# Editing a minibinder against an AcrIIA9 family protein

The target was a Cas9 inhibitor of the AcrIIA9 family, from Lachnospiraceae.

Target sequence: MFDLFGEMTAEEINKTAEGLKNEGDTENVYALAKENGISKEFVEMYLQGDIPALCDAMTAAVGKLDVEMGEKDVKAYSRKIPAEPIVEYLKQKAMEDEAVAVKIREKGKSLAGCLKHVESEARKKVSREKPYLADAVVYRMARDYYMKEAVK

Starting binder: SNRMRRFIKNGYEDLKEIFKNEPEIIEYFKKIVDDDDLVLTEEDEKYIYSILHTKGVFPFLFLDEQ

Folding the sequences together gives this model.
């Protein structure tokens, strides 16, 4: 995943899109957007000058999560942990708080890593007799994965 | 897979208490527990997730690994 342009922050996406647009390379603006989960409608608006940048922190974060839901590792995790509620929570938080949106695009962080973190934390708390947690607890685990500083 | 079915079966007593004021949901879960031949579709699983979500219940399906 992210094979053509690599992992990118929203700022890097926008700088790349500007360079491609200035060279008239609209085919690769569409390719950049597709790899990063940004809709064709935003590309068209951007190329027409209707919006000043291809994305912002929030649309870039939502786009990354949408693309990552298609990954094999994420699909495999969804058989054990329902990924969709976690993604919906993260999207909502990204739309409410730009700091969260920025962290979702942080290099080295991924939805698969988030689900692995949630599984690890959940295994400490659940049992065969109570194989569930309060959803707020789980959503906090997911948020904590992204918001923790990547020192290692 | 039958992971969601096993979740409901294993947690059925807890689910009865959680949904005690919604007997039609308890009856639906009971039907799932009692019918060994019932196959849950992806749509059924999405519906079950939505039901659990109304009570803030987040299920984990990995405890059936044996």
């Amino acid at each position: 995943m992210f094979d053509l342009f690599g992992e990118m922050t929203a700022e890097e996406i926008n700088k790349t899109a500007e360079g491609l647009k200035n060279e008239g390379d609209t085919e690769n603006v569409y390719a950049l957007a597709k790899e990063n989960g940004i809709s064709k409608e935003f590309v068209e608006m951007y190329l027409q000058g209707d919006i000043p940048a291809l994305c912002d922190a929030m649309t870039a974060a939502v786009g990354k999560l949408d693309v990552e839901m298609g990954e094999k590792d994420v699909k495999a995790y969804s058989r054990k942990i329902p990924a969709e509620p976690i993604v919906e929570y993260l999207k909502q938080k990204a739309m409410e708080d730009e700091a969260v949106a920025v962290k979702i695009r942080e290099k080295g962080k991924s939805l698969a890593g988030c689900l692995k973190h949630v599984e690890s934390e959940a295994r400490k708390k659940v049992s065969r007799e109570k194989p569930y947690l309060a959803d707020a607890v789980v959503y906090r685990m997911a948020r904590d994965y992204y918001m923790k500083e990547a020192v290692k | 897979s039958n992971r969601m079915r096993r979740f409901i079966k294993n947690g059925y007593e807890d689910l009865k208490e959680i949904f005690k004021n919604e007997p039609e949901i308890i009856e639906y879960f009971k039907k799932i527990v009692d019918d060994d031949d019932l196959v849950l579709t992806e749509e059924d699983e999405k519906y079950i997730y939505s039901i659990l979500h109304t009570k803030g219940v987040f299920p984990f399906l990995f405890l059936d690994e044996q």

All structures and changes in binding described here are computational predictions rather than experimental observations.

## 1. F60→Y

The predicted effect of F60→Y was strongly negative. In the starting binder, loop residue F60 nestled among the target's I81, A122, V126, P131, Y132, L133 and V138. With tyrosine, no reliable binding arrangement emerged. This largely nonpolar pocket may have lacked room or a hydrogen-bond partner for the added hydroxyl. The starting binder remained the working design.

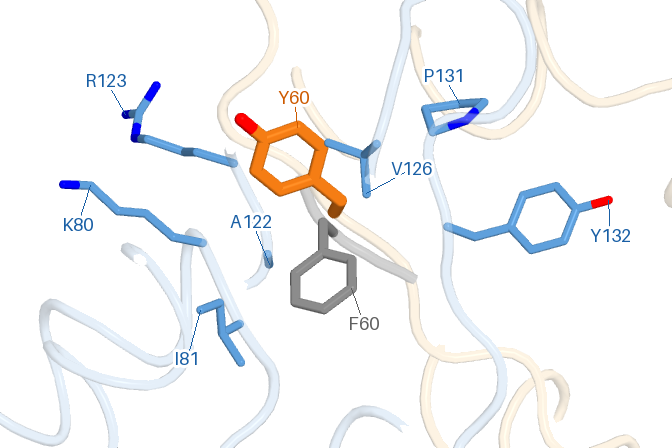
F60→Y near I81, A122, V126 and Y132, with the old side chain gray, the new one orange and target residues blue. In every panel, a dashed line is a polar contact in that particular model; a bond that most other predictions lack is treated as absent in the text.

## 2. F7→T/F62→Q

F7→T/F62→Q was computed to be highly unfavorable and was dropped. In the binder's first helix, F7 had rested against the target's P131 and Y132, whereas threonine reached only P131. Loop residue F62 had spanned the target's K80, I81, E119, A122, R123 and V126, but glutamine kept only K80. Either loss of aromatic packing could have been responsible.

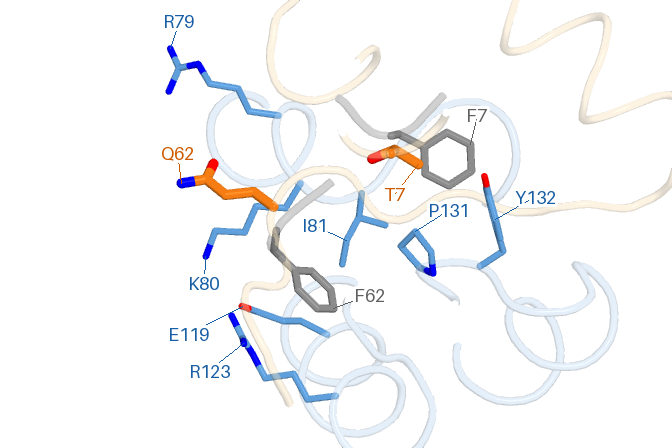
F7→T/F62→Q with the target's K80, I81, R123, P131 and Y132.

## 3. F58→G/F60→A

F58→G/F60→A had a large negative predicted effect and was discarded. F58, on the binder's strand, had lain against the target's I81, P82, I86, D135, V138 and Y139, while its backbone hydrogen-bonded to L133. Removing both rings left no dependable model of the complex, probably because glycine and alanine buried too little nonpolar surface.

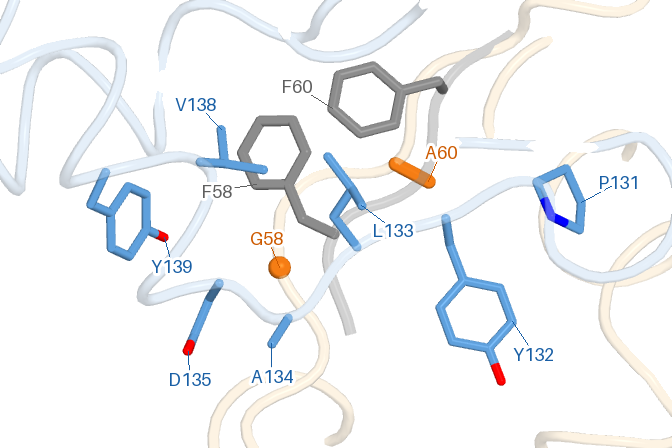
F58→G/F60→A beside the target's Y132, L133, V138 and Y139.

## 4. L63→I

For L63→I, the predicted effect was positive, and this became the working design. In the binder's terminal loop, isoleucine kept leucine's contacts with the target's V126 and P131 and exchanged S127 for R128, while binder F60 lost its packing against P131. Branching closer to the backbone may have suited this target loop better.

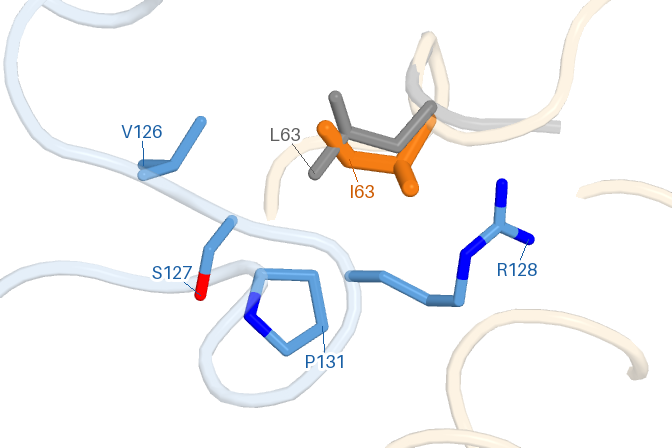
L63→I among the target's V126, S127, R128 and P131.

## 5. Y49→I/E65→D

Y49→I/E65→D was computed to be favorable, and both edits were carried forward. Isoleucine in the binder's third helix touched the target's P82, as tyrosine had. Residue 65, in the terminal loop, only grazed the target's K80 before and after. Binder F60 gained contact with target V118, but these small differences did not clearly explain the improvement.

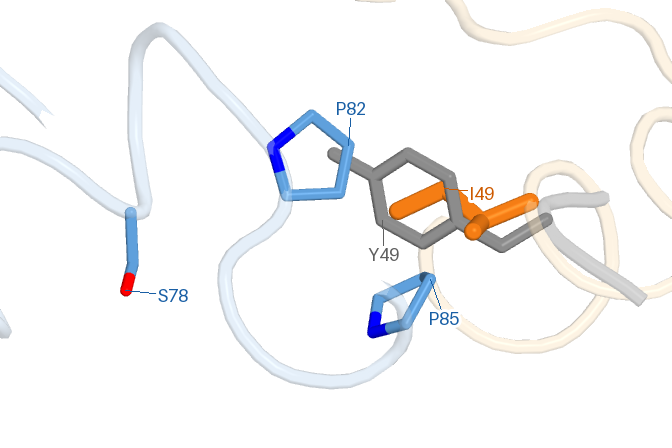
Y49→I near the target's S78, P82 and P85.

## 6. R6→N/N10→R

R6→N/N10→R was predicted to be essentially neutral and was not kept. Both positions lay in the binder's first helix, where neither residue at 6 engaged the target consistently. R10 lay against the target's R128, as N10 had, but brought two positive charges together.

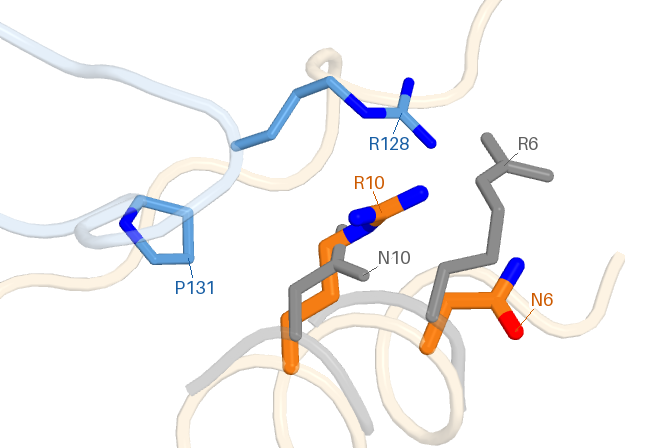
R6→N/N10→R with the target's R128 and P131.

## 7. R3→Q/L61→Q

The predicted effect of R3→Q/L61→Q was sharply negative, and the working design stood. Glutamine at 3 removed a positive charge near the target's R79 and made no lasting contact. In the binder's loop, Q61 preserved leucine's packing and backbone hydrogen bond with target K80. Although binder D14 and F60 lost packing against target Y132 and V118, respectively, the contacts did not account for so large a decline.

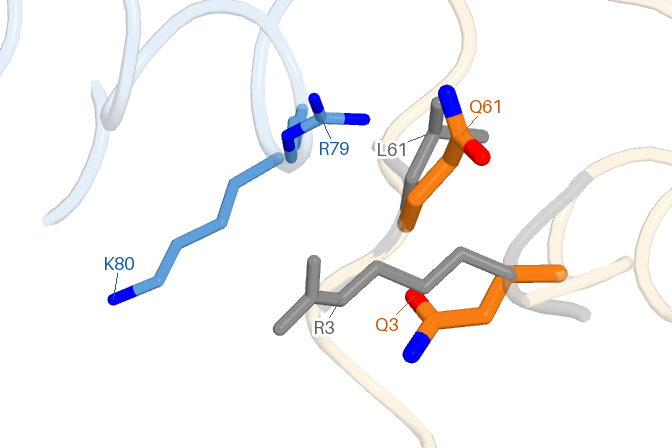
R3→Q/L61→Q beside the target's R79 and K80.

## 8. F7→I/D14→E

F7→I/D14→E was computed to be very unfavorable and was set aside. In the binder's first helix, E14 retained aspartate's packing and hydrogen bond with the target's Y132 and added a salt bridge to K130. I7, however, touched P131 without reaching Y132. The lost ring contact plausibly outweighed the new charge pair.

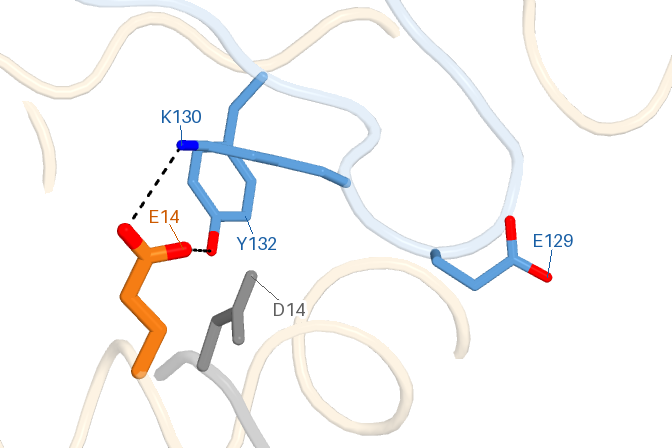
D14→E near the target's E129, K130 and Y132.

## 9. F58→L/F62→Y

With F58→L/F62→Y, the predicted effect was strongly negative, so neither edit was retained. L58 kept the backbone hydrogen bond to the target's L133 but no longer reached I81 or I86. Y62 hydrogen-bonded to the backbone of target E119 and R123 while losing V126. The new polar bonds apparently did not make up for the reduced nonpolar packing.

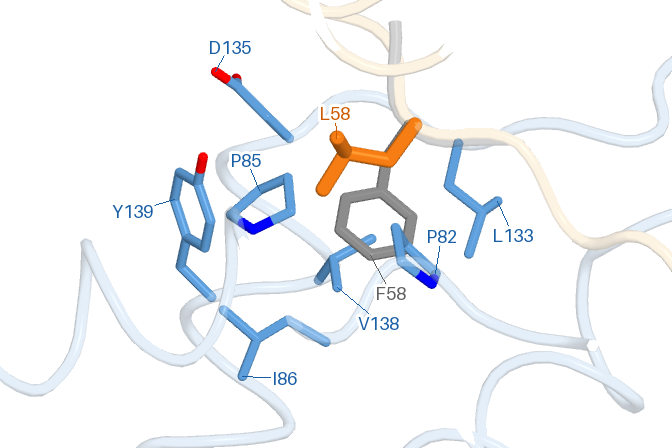
F58→L among the target's P82, P85, I86, V138 and Y139.

## 10. F7→I/H53→E/F58→Y

F7→I/H53→E/F58→Y was computed to be highly unfavorable and was abandoned. I7 again missed the target's Y132. In the binder's third helix, H53 had only brushed target D135 and Y139, whereas glutamate sat near the like-charged E88. Y58 hydrogen-bonded to the backbone of target P82 but lost I81 and Y139. Each edit had a plausible cost, and none could be singled out.

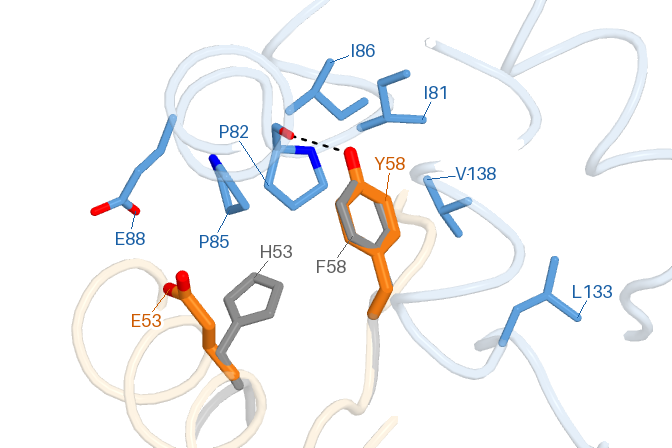
H53→E/F58→Y with the target's I81, P82, I86 and E88.

## 11. G11→A/F60→L

The predicted effect of G11→A/F60→L was positive, making this the working design. G11 had scarcely met the target's P131, whereas alanine packed against both P131 and Y132. Alanine also generally stabilizes a helix relative to glycine. L60 gave up target I81, V118 and V138 but kept A122, V126, Y132 and L133 and packed against P131. Binder D14 gained a salt bridge to target K130. The pocket thus appeared to accept a smaller hydrophobic residue, although the benefit could have come from either edit.

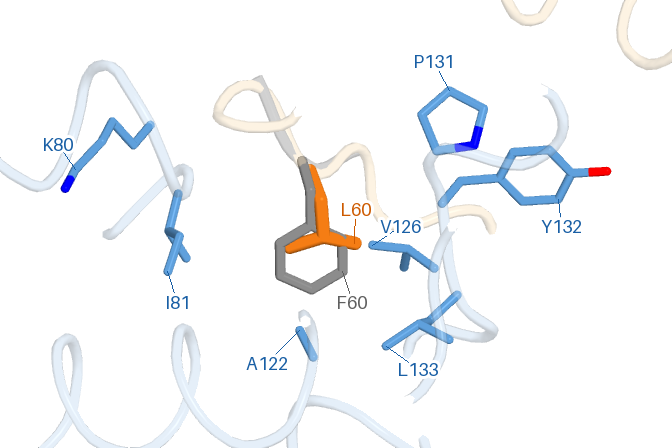
F60→L amid the target's A122, V126, P131, Y132 and L133.

## 12. F7→I/D14→N

F7→I/D14→N had a large negative predicted effect and was not adopted. Neutral N14 still hydrogen-bonded to the target's Y132 but lost aspartate's packing there and its salt bridge to K130. I7 also lost Y132, and binder A11 slipped off target P131. The first helix's hold on this patch seemed to have loosened.

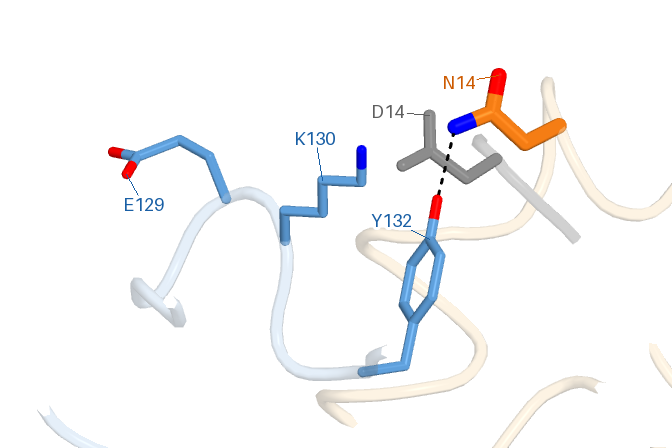
D14→N near the target's E129, K130 and Y132.

## 13. N10→R/I63→V

For N10→R/I63→V, the predicted effect was negligible, and the working design was unchanged. R10 replaced asparagine's glancing contacts with packing against the target's like-charged R128. V63 preserved isoleucine's contacts with target V126, S127, R128 and P131 and added a backbone hydrogen bond to R128, suggesting that the shorter side chain sufficed.

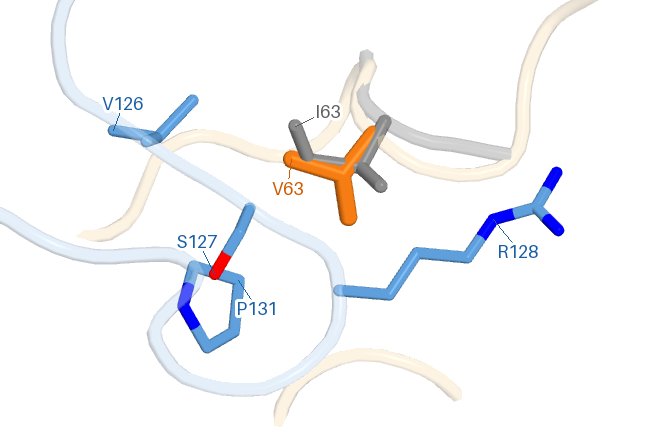
I63→V among the target's V126, S127, R128 and P131.

## 14. N10→R/Y47→E

N10→R/Y47→E was computed to be neutral and was passed over. R10 again lay against the target's R128. Position 47, in the binder's third helix, had no regular target contact as tyrosine or glutamate, which probably explained its tolerance of a new charge.

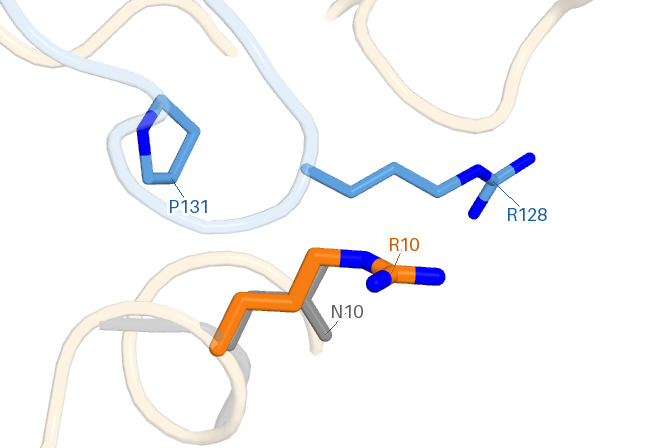
N10→R with the target's R128 and P131.

## 15. N10→R

Alone, N10→R had no appreciable predicted effect and was not retained. Its added packing against the target's R128 may have been offset by repulsion between the arginines. This result also suggested that its earlier partner edits had been roughly neutral.

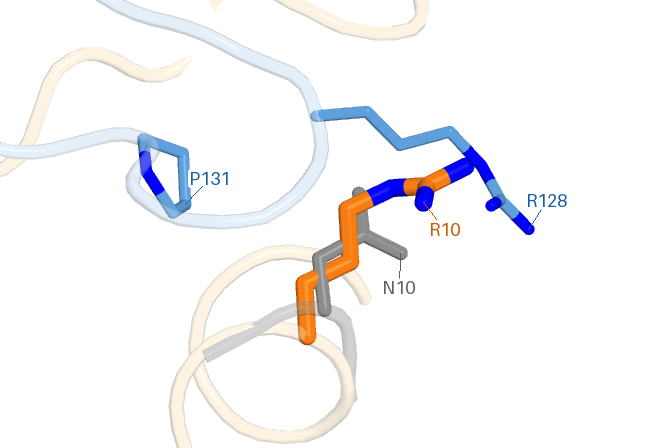
N10→R beside the target's R128 and P131.

## 16. N10→R/D44→S

The predicted effect of N10→R/D44→S was again neutral, leaving the working design in place. R10 met the target's R128 as before. Neither aspartate nor serine at 44, in the binder's third helix, made a persistent target contact.

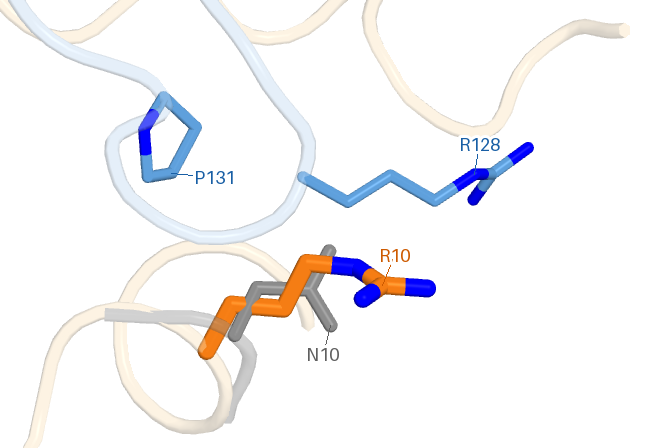
N10→R near the target's R128 and P131.

## 17. H53→S/I63→V/Q66→N

H53→S/I63→V/Q66→N was computed to be favorable and became the working design. Histidine had packed against the target's P85, whereas serine merely skimmed D135. V63 kept target V126 and P131 but released S127 and R128, and neighboring binder D64 now lay against R128. Terminal residue 66 had no stable contact in either form. The D64 contact may have helped, but the gain could not be assigned to one edit, and I63→V had appeared neutral in design 13.

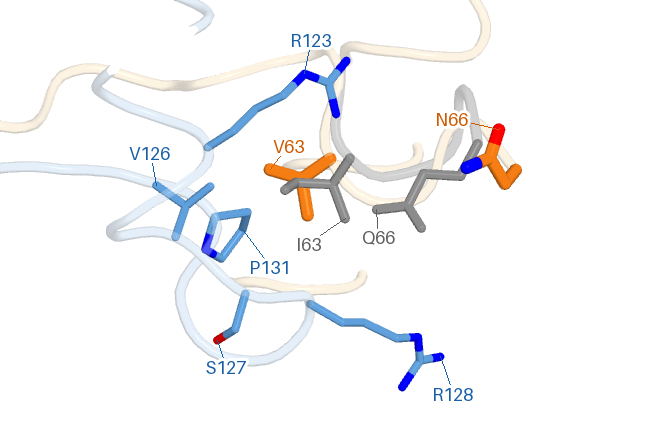
I63→V/Q66→N with the target's R123, V126, R128 and P131.

## 18. F7→D

The predicted effect of F7→D was strongly negative, and phenylalanine was kept. Aspartate touched the target's P131 but not Y132, and binder A11 lost P131. Binder N10 gained a hydrogen bond to the backbone of target R128, as it had with threonine or isoleucine at 7, without rescuing the design. This isolated edit supported the inference that the F7 ring mattered, although aspartate's charge may have added its own cost.

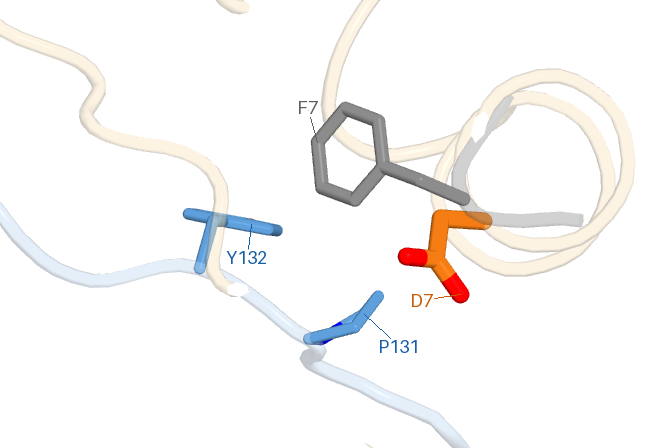
F7→D beside the target's P131 and Y132.

## 19. N10→E/F58→D/F62→A

N10→E/F58→D/F62→A was computed to be highly unfavorable and was rejected. No trustworthy placement of the binder was found. N10 had been peripheral, so the likelier causes were the loss of both rings and a negative charge at 58, facing the target's nonpolar I86 and V138 and acidic D135.

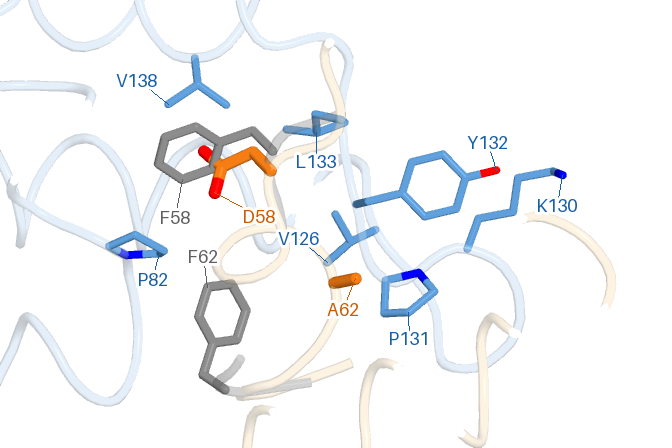
F58→D/F62→A laid onto the earlier design's pose, near the target's P82, V126, L133 and V138.

## What the predictions favor

Design 17 was the best overall, with a confidently modelled interface and a large predicted gain over the start. It carried G11→A/Y49→I/H53→S/F60→L/L63→V/E65→D/Q66→N.

Final binder: SNRMRRFIKNAYEDLKEIFKNEPEIIEYFKKIVDDDDLVLTEEDEKYIISILSTKGVFPLLFVDDN

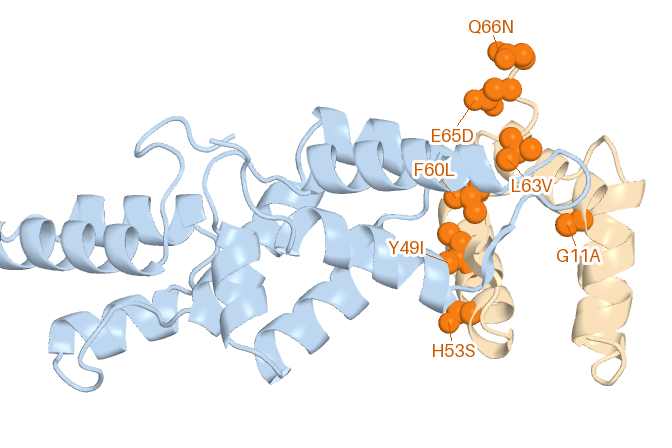
The final complex, with the target pale blue, the binder pale orange and side chains that differ from the start as orange spheres.

The predictions favored an extended binder segment whose backbone at 56, 58, 60 and 61 hydrogen-bonded to the target's D135, L133, P131 and K80, respectively. Along it, they favored phenylalanine at 58 and 62, a nonpolar leucine or phenylalanine at 60, and isoleucine or valine at 63. Every design that replaced F58, L61 or F62 fared much worse, though always with other edits present.

In the first helix, the preferred arrangement placed F7 and A11 against the target's P131 and Y132, with D14 reaching Y132 and K130. At the edges, binder I49 covered target P82 and P85, and binder D64 formed a salt bridge with target R128. Binder positions 6, 10, 44 and 47 tolerated the replacements in the neutral designs without benefit.

The changes to avoid were tyrosine at 60, loss of the ring at 7, and small or polar replacements at 58 and 62. In these predictions, added hydrogen bonds and salt bridges did not rescue designs that gave up their central nonpolar packing.